# Antibody swaps against N-acetylglutamate synthase

The target, N-acetylglutamate synthase (residues unprefixed): MRIDYDGRQFRKLESTDGVVAVYHQRDDLVWADFAGGPVRRGSVAGTCSEDGTLRLAYTMVLTGGEVIAGHSTNTPEEGADGELLLREEWERYGPHAESGTSYLSEVTERQKQEAVR

The starting antibody Fv (heavy chain H:, light chain L:, each numbered sequentially): VH: QVQLVQSGAEVKKPGASVKVSCKASGYNSDIYPMHWVRQAPGQGLEWMGYIFQALNQIKYNEKFKGKATMTSDTSASTAYMELSSLRSDDTAVYYCARLNLLIYSILYWGQGTTVTVSS VL: DIVMTQSPSTLSASVGDRVTITCKASQSVDDELAWYQQKPGKAPKLLISDADFLLSGVPSRFSGSGSGTEFTLTISSLQPDDFATYFCQQYADSSLTFGQGTKLEIK

Predicted complex (target, then binder):
């Protein structure tokens, strides 16, 4: 299932700090910028496959001054509230590379109304 | 449909402990934080913290660190909240709750578990 | 923590009255504020999110307004079913906090 991410907004499920990333897309090219919480500035770029999976490279500057580079695979899922979820499996480059799983949720005003009915 | 069903009422003596359960159904509870909220008799609502099993994250309201311990059992879709060294002022109704992520507000509440601490 | 202060603590009114409950935050919460209704022996029920977004199934006589540090919940024409305690709650901070509640008594 192809998904068009252009203009769609996402936030991390595990965070209440209000960080929202606005995604852009042209054909299979996807990119976004984000900031908030421990992230002073972040950027992603990558591709969207036919099933809506994103393969992204990212960079971030953290509030502590660390500069992070890594990659992620973001798999779209339908959430329990009918929202679009992205299961993000990420890995940071470097001699002490970390990996992990994050979840992103799409947020729209229409989806807010649908969820509470 | 999302449902949160809590264990039954408990009566405990000071110094004991109690473990309240909250069984989730109708969704994959592992990937959504489970919040705990308490309400003392005749009082307002107090957020205690959350457990997010999929990310192995637990956040406590500072007031309840050392008093409350949150755990979960993924295979049973059940979250737990244990209160230790009970005192009479721990008497309250304890709710488990889940935010709805489209409105980012608490929409799904358990029925509440009354814990009474008396001699 | 962001302190949420409601006023009044208790409000007595008659059926048909317009009533207003206020909630003040100790720092800006932008529009990240919810209103709950709670009846005795029941879990809270969400009425309004984002300060002014009325949830589906909530009667249109309920409305919310405000941003930043001051918020109001208004019932335009009070009905007998509206006897309850009302709470505001902020979610702008990772540590959620509730107002102390306003008990609405119907004469």
């Amino acid at each position: 299932m192809r998904i068009d991410y252009d203009g769609r907004q996402f936030r991390k499920l595990e965070s209440t700090d209000g960080v929202v990333a606005v995604y852009h897309q042209r054909d299979d090219l996807v990119w976004a910028d984000f900031a908030g919480g421990p992230v002073r500035r972040g950027s992603v770029a990558g591709t969207c496959s036919e099933d809506g999976t994103l393969r992204l490279a990212y960079t971030m500057v953290l509030t502590g001054g660390e500069v992070i580079a890594g990659h992620s695979t973001n798999t779209p899922e339908e959430g329990a509230d009918g929202e679009l979820l992205l299961r993000e499996e990420w890995e940071r480059y470097g001699p002490h590379a970390e990996s992990g799983t994050s979840y992103l949720s799409e947020v729209t005003e229409r989806q807010k109304q649908e969820a509470v009915r | 449909q999302v449902q949160l069903v809590q264990s039954g009422a408990e009566v405990k003596k000071p110094g004991a402990s109690v473990k309240v359960s909250c069984k989730a159904s109708g969704y994959n509870s592992d990937i959504y934080p489970m919040h705990w909220v308490r309400q003392a008799p005749g009082q307002g609502l107090e957020w205690m913290g959350y457990i997010f099993q999929a990310l192995n994250q637990i956040k406590y309201n500072e007031k309840f660190k050392g008093k409350a311990t949150m755990t979960s059992d993924t295979s049973a879709s059940t979250a737990y909240m244990e209160l230790s060294s009970l005192r009479s002022d721990d008497t309250a109704v304890y709710y488990c709750a889940r935010l709805n992520l489209l409105i980012y507000s608490i929409l799904y509440w358990g029925q509440g578990t009354t814990v009474t601490v008396s001699s | 923590d962001i302190v949420m202060t409601q006023s009044p603590s208790t409000l007595s009114a008659s059926v048909g009255d317009r009533v207003t409950i206020t909630c003040k935050a100790s720092q800006s919460v932008d529009d990240e504020l919810a209103w709950y209704q709670q009846k005795p022996g029941k879990a809270p029920k969400l009425l309004i999110s984002d300060a002014d977004f009325l949830l589906s199934g909530v009667p249109s006589r309920f409305s919310g307004s405000g941003s930043g540090t001051e918020f109001t919940l208004t019932i335009s024409s009070l009905q007998p079913d509206d006897f309850a305690t009302y709470f505001c709650q902020q979610y702008a901070d990772s540590s959620l906090t509730f107002g102390q509640g306003t008990k609405l008594e119907i004469k």

Nothing here is measured in a lab: both the structures and the verdict on each mutant come from a model's predictions.

## H:Y32T and H:R98Y

In this mutant, predicted recognition of the target is poorer than in the starting design. CDR-H1 loses an aromatic ring, and CDR-H3 trades a positive charge for one. Neither antibody is placed reliably on the target, so contacts cannot explain the difference. The start remains the working design.

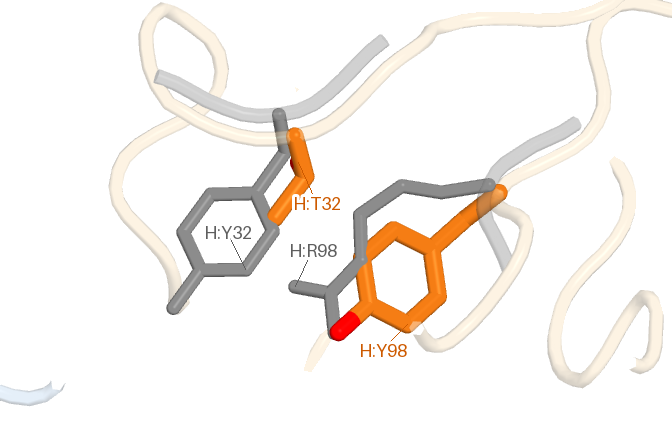
H:Y32T and H:R98Y, with old side chains in gray laid onto the new pose and new ones in orange; target residues, otherwise blue, are too distant to draw. The close-ups each come from a single predicted structure, whose polar contacts are dashed; a bond that most other predictions lack is treated as absent in the text.

## H:L55E, H:L101G and L:A92Y

The summary for these swaps is a large predicted improvement. A defined pose appears, in which H:E55 rests against S102 and hydrogen-bonds to the backbone of Y103, despite the like charge of nearby E14. H:G101 and L:Y92 use their backbones to hydrogen-bond to D81 and T16, respectively. Glycine's flexibility may help CDR-H3 reach D81, but no swap can be credited alone. All three enter the working design.

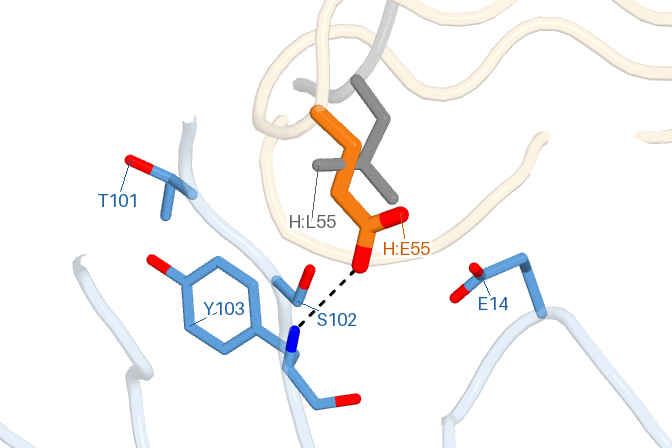
H:L55E beside target residues E14, T101, S102 and Y103.

## H:Y32Q and L:Y92L

Scoring this pair suggests far poorer binding. In the working design, H:Y32 lies against L13 and A80 and hydrogen-bonds to E83 and the A80 backbone, while L:Y92 bonds to T16. The mutant has no dependable pose and is dropped. Glutamine can form hydrogen bonds, but may be a poor substitute for the ring's flat packing surface.

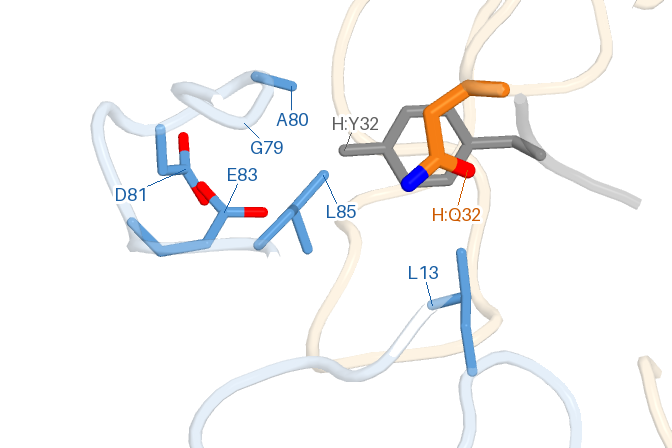
H:Y32Q among target residues including L13, A80 and E83.

## H:A54K, L:F53I and L:Y92A

If these swaps are introduced, the predicted verdict is impaired binding. H:K54 keeps alanine's contact with Y103 and adds T101, but the light chain loses ground. L:I53 gives up faint contacts with E109 and Q113, L:A92 loses the bond to T16, and the salt bridge from L:E32 to R11 disappears. Since the T16 bond comes from the backbone, its loss may reflect a repositioned loop. The working design stands.

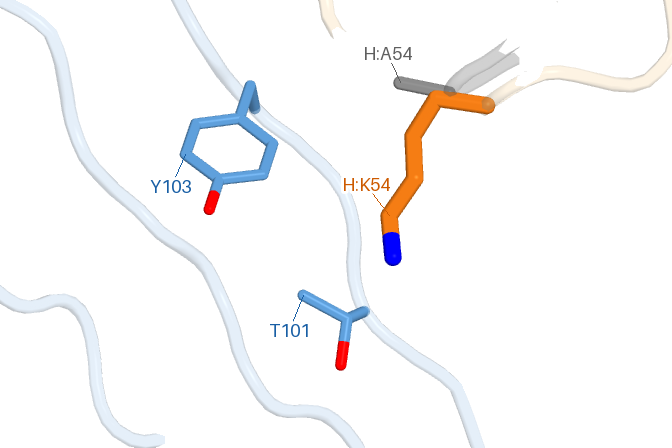
H:A54K near target T101 and Y103, with the old binder laid onto the new pose.

## H:Y32F and L:F53W

With this pair tried, binding drops sharply, per the model, and no clear pose survives. Phenylalanine keeps the ring of H:Y32 but lacks the hydroxyl for bonding to A80 and E83. Tryptophan adds bulk where L:F53 only grazes E109 and Q113. The missing hydroxyl is a plausible cause, though the larger ring could also contribute. Neither swap is kept.

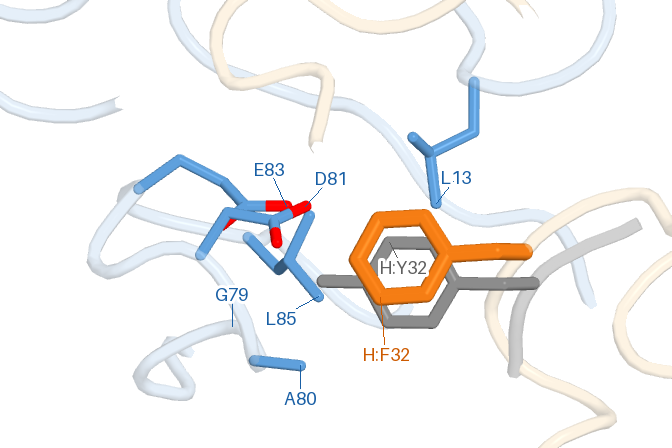
H:Y32F laid onto the earlier pose, near target L13, A80 and E83.

## H:R98K, H:L99H and L:D50L

In this mutant, computed recognition is far poorer than in the working design. Beforehand, H:R98 forms a salt bridge with D81, L:D50 forms one with K112, and H:L99 brushes L13 and D81. Afterward, the antibody's placement is uncertain. Leucine cannot pair with a charge, and lysine has a different reach and bonding geometry from arginine, so disrupted charge pairing is a reasonable guess. The swaps are discarded.

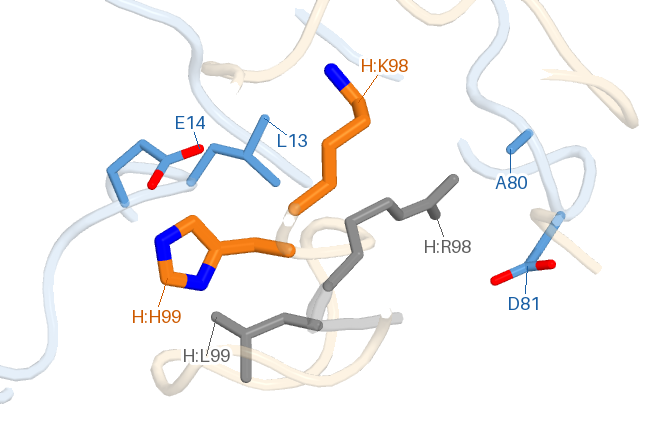
H:L99H and H:R98K with target residues L13, E14, A80 and D81.

## H:I31M, H:N100M and H:Y104L

The summary here is a large predicted setback. In the working design, H:I31 sits against Y103, H:N100 touches and hydrogen-bonds to D81, and H:Y104 nestles among R11, L13 and S105. The mutant cannot be placed with confidence and is set aside. Methionine and leucine may be poor stand-ins for an amide and a tyrosine ring on this partly polar surface.

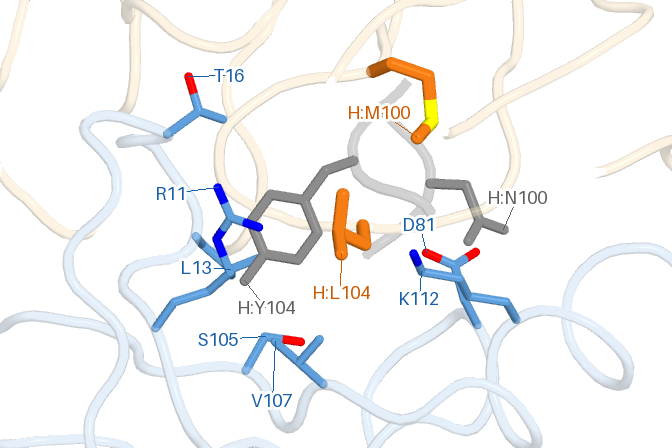
H:Y104L and H:N100M laid onto the earlier pose, near target R11, L13, D81 and S105.

## H:I103L, H:Y108N and L:Y91N

Scoring these swaps suggests poorer binding. H:Y108 hydrogen-bonds to D81, H:I103 skims K112 and V116, and L:Y91 just reaches T16. None of their replacements holds a consistent contact. Asparagine is polar, but is probably too short to cover tyrosine's distance. The working design is unchanged.

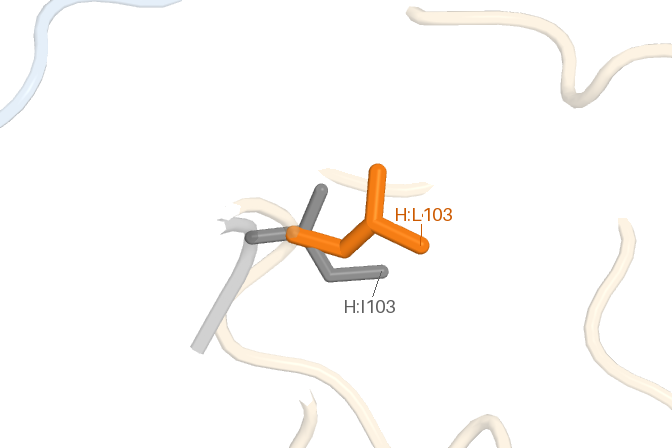
H:I103L, with the old binder laid onto the new pose and no target residue near enough to draw.

## H:I31T, H:Y32L and L:E32I

If this set is introduced, the computed verdict is severe impairment, with no reliable pose. Threonine offers Y103 less nonpolar surface than H:I31, leucine cannot reproduce the hydrogen bonds of H:Y32, and isoleucine removes the charge that pairs L:E32 with R11. Any of these losses could matter, and none of the swaps is retained.

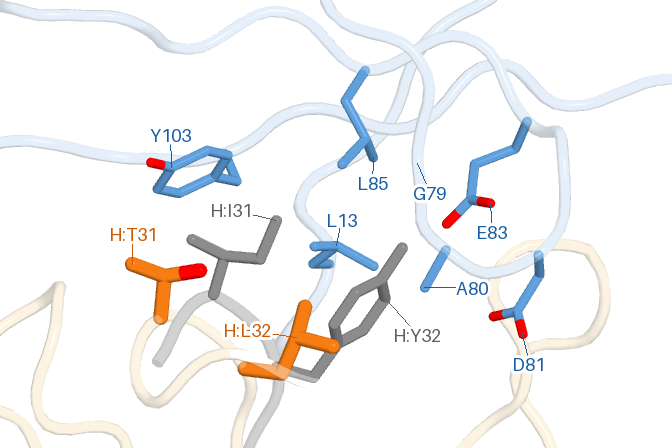
H:Y32L and H:I31T laid onto the earlier pose, near target L13, A80, E83 and Y103.

## H:Q53P, L:F53L and L:D93S

With these swaps tried, binding rises, per the model. L:L53 settles against V116, where phenylalanine only grazed E109 and Q113, and L:S56 gains a backbone-to-backbone hydrogen bond with V116. L:S93 keeps a faint contact with T16 and now brushes D17, which may prefer a neutral neighbor to another acid. Neither H:Q53 nor H:P53 engages the target consistently, so contacts reveal no role for the proline. All three join the working design.

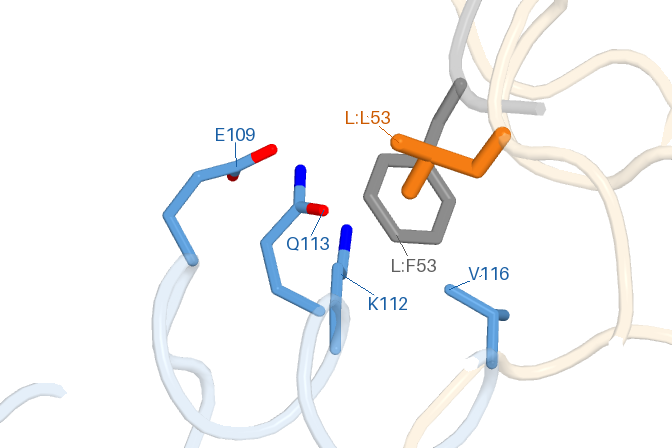
L:F53L with target residues E109, K112, Q113 and V116.

## H:R98N, H:L102E and L:Y92Q

In this mutant, predicted recognition falls far below that of the working design, and the pose becomes undefined. H:R98N removes the charge paired with D81. H:L102E puts an acid where leucine lies against D81, E83, Q111 and A115, so repulsion from the target's acids is likely. L:Y92Q also alters the residue whose backbone bonds to T16. The mutant is dropped.

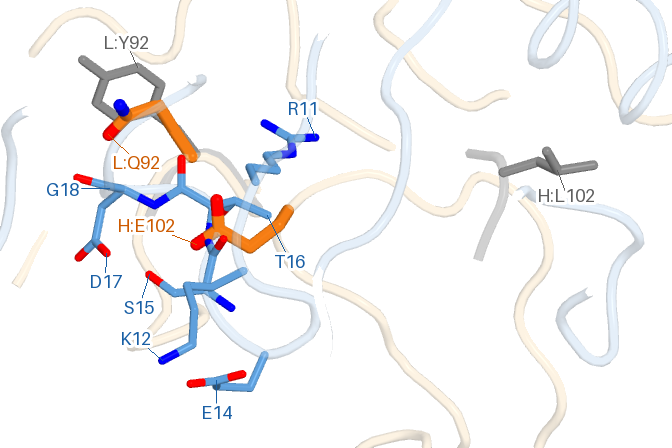
H:L102E and L:Y92Q laid onto the earlier pose, with target residues including R11, T16 and D17.

## H:Q57E, H:L102K and L:Y92K

The summary for this set is a predicted setback. H:E57 loses glutamine's light touch on E14, and L:K92 merely brushes T16 instead of bonding to it. H:K102 contacts G82 and E83, giving up D81, Q111 and A115 without gaining a salt bridge. Elsewhere, H:Y32 leaves L13, L:D50 loses its bridge to K112, and L:S56 its bond to V116. With either charge accompanying a loss, nonpolar packing may be what suits the H:L102 site. The working design stays.

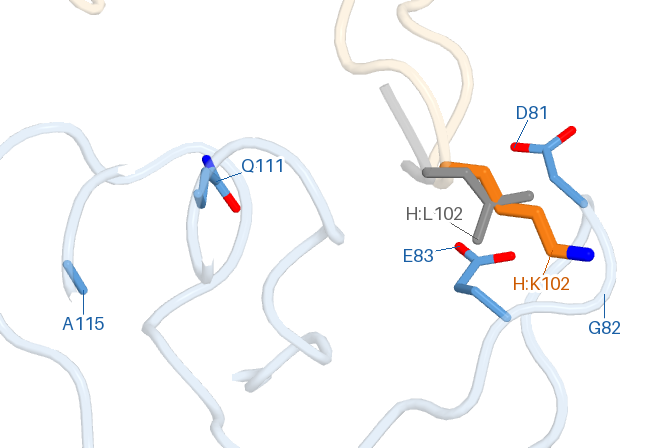
H:L102K with target residues D81, G82, E83, Q111 and A115.

## H:E55S, L:S93Q and L:S94L

Scoring this mutant suggests much poorer binding. H:S55 loses glutamate's hold on S102 and the Y103 backbone, perhaps because it is too short. L:Q93 gives up serine's faint contacts, while L:L94 presses on T16, which L:S94 only skimmed. H:Y50 and H:Y104 gain bonds to the backbones of E14 and E106, respectively, but H:Y32 leaves L13, H:P33 leaves E14, and L:Y91 loses a backbone bond to T16. Removing the like charge beside E14 apparently does not compensate, and the swaps are discarded.

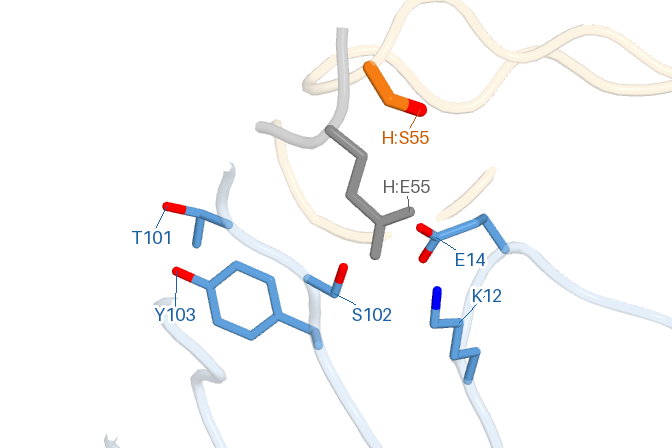
H:E55S with target residues including E14, S102 and Y103.

## H:Q57K and H:L107E

If this pair is introduced, the predicted verdict is improved binding. Where glutamine hardly reached E14, H:K57 forms a salt bridge with it, despite the nearby positive K12. Neither H:L107 nor H:E107 makes lasting target contact. H:Y104 gains packing against L13 and L:S94 a backbone bond to D17, while the hydrogen bonds from H:N100 to D81 and L:Y91 to T16 lapse. The salt bridge is the likeliest explanation, though it is not tested alone. Both swaps enter the working design.

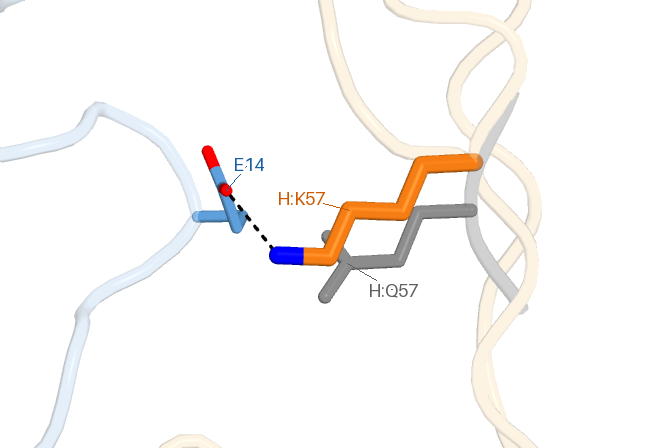
H:Q57K beside target residue E14.

## H:F52L, H:K57E and L:L55Q

With these swaps tried, modelled binding drops steeply. H:F52 spans L13, E14 and Y103, whereas leucine only grazes L13. H:E57 exchanges the E14 salt bridge for contact with S15, and L:Q55 loses leucine's packing against V116. The pose shifts, taking H:Y50 off E14 and H:A54 off Y103. Both mutants carrying H:E57 fare worse, consistent with repulsion from E14. The working design is retained.

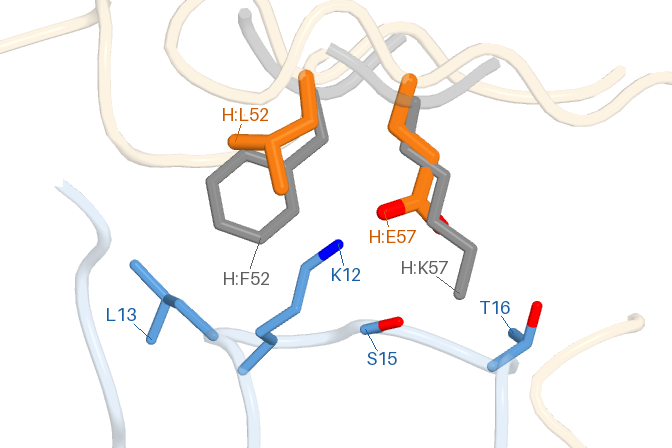
H:F52L and H:K57E near target K12, L13, S15 and T16, with the old binder laid onto the new pose.

## H:N100Y and H:L102A

In this mutant, predicted recognition is far poorer than in the working design. H:Y100 still touches D81 and adds a hydrogen bond to R110. However, H:A102 contacts R11 in place of D81, E83, Q111 and A115, and H:F52 comes off L13. Alanine probably cannot fill the space that leucine occupies, although the bulkier tyrosine may also disturb the loop. Neither swap is kept.

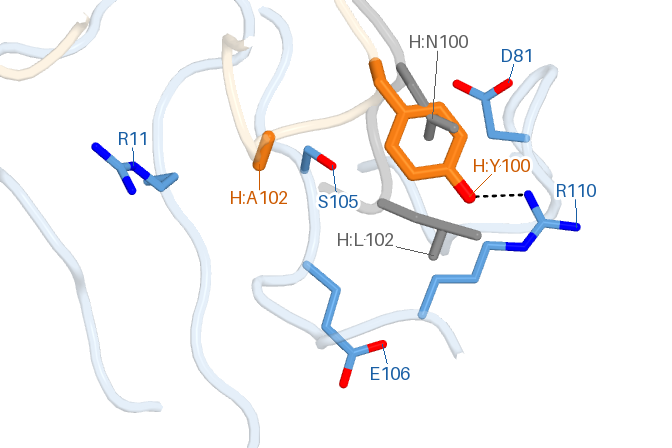
H:L102A and H:N100Y near target R11, D81 and R110, with the old binder laid onto the new pose.

## What the predictions favor

The best design overall carries H:Q53P, H:L55E, H:Q57K, H:L101G, H:L107E, L:F53L, L:A92Y and L:D93S. It has a confidently modelled interface and is predicted to be far better than the start.

Its sequence: VH: QVQLVQSGAEVKKPGASVKVSCKASGYNSDIYPMHWVRQAPGQGLEWMGYIFPAENKIKYNEKFKGKATMTSDTSASTAYMELSSLRSDDTAVYYCARLNGLIYSIEYWGQGTTVTVSS VL: DIVMTQSPSTLSASVGDRVTITCKASQSVDDELAWYQQKPGKAPKLLISDADLLLSGVPSRFSGSGSGTEFTLTISSLQPDDFATYFCQQYYSSSLTFGQGTKLEIK

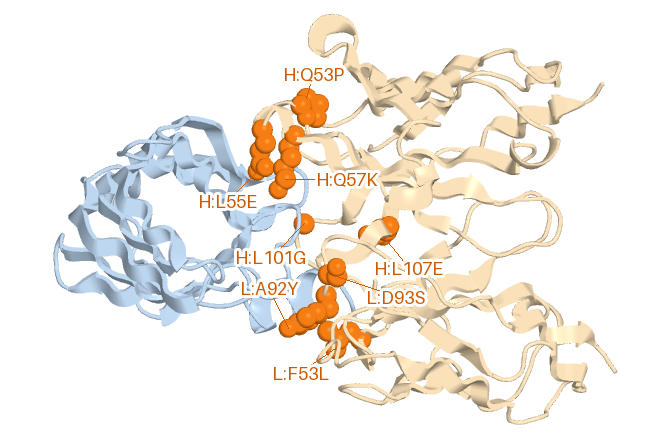
The whole final complex, with the target pale blue, the binder pale orange and side chains that differ from the start as orange spheres.

Because swaps always come in groups, each positional preference is an inference. Around target A80, D81 and E83, the predictions favor a ring with a hydroxyl at H:Y32, arginine at H:R98, a flexible backbone at H:G101 and a sizeable nonpolar side chain at H:L102.

Along target R11 to E14 and Y103, they favor aromatic packing from H:F52 and H:Y104, a long hydrogen-bonding side chain at H:E55, and a positive charge at H:K57 facing E14. The light chain supplies acids, L:E32 for R11 and L:D50 for K112, and nonpolar contacts, with L:L53 now against K112 and L:L55 against V116. L:Y92 ends up resting on G18.

The predictions argue against replacing H:Y32 or L:Y92, charging or shrinking H:L102, putting an acid in place of H:K57, and removing the charges that pair with R11, D81 and K112.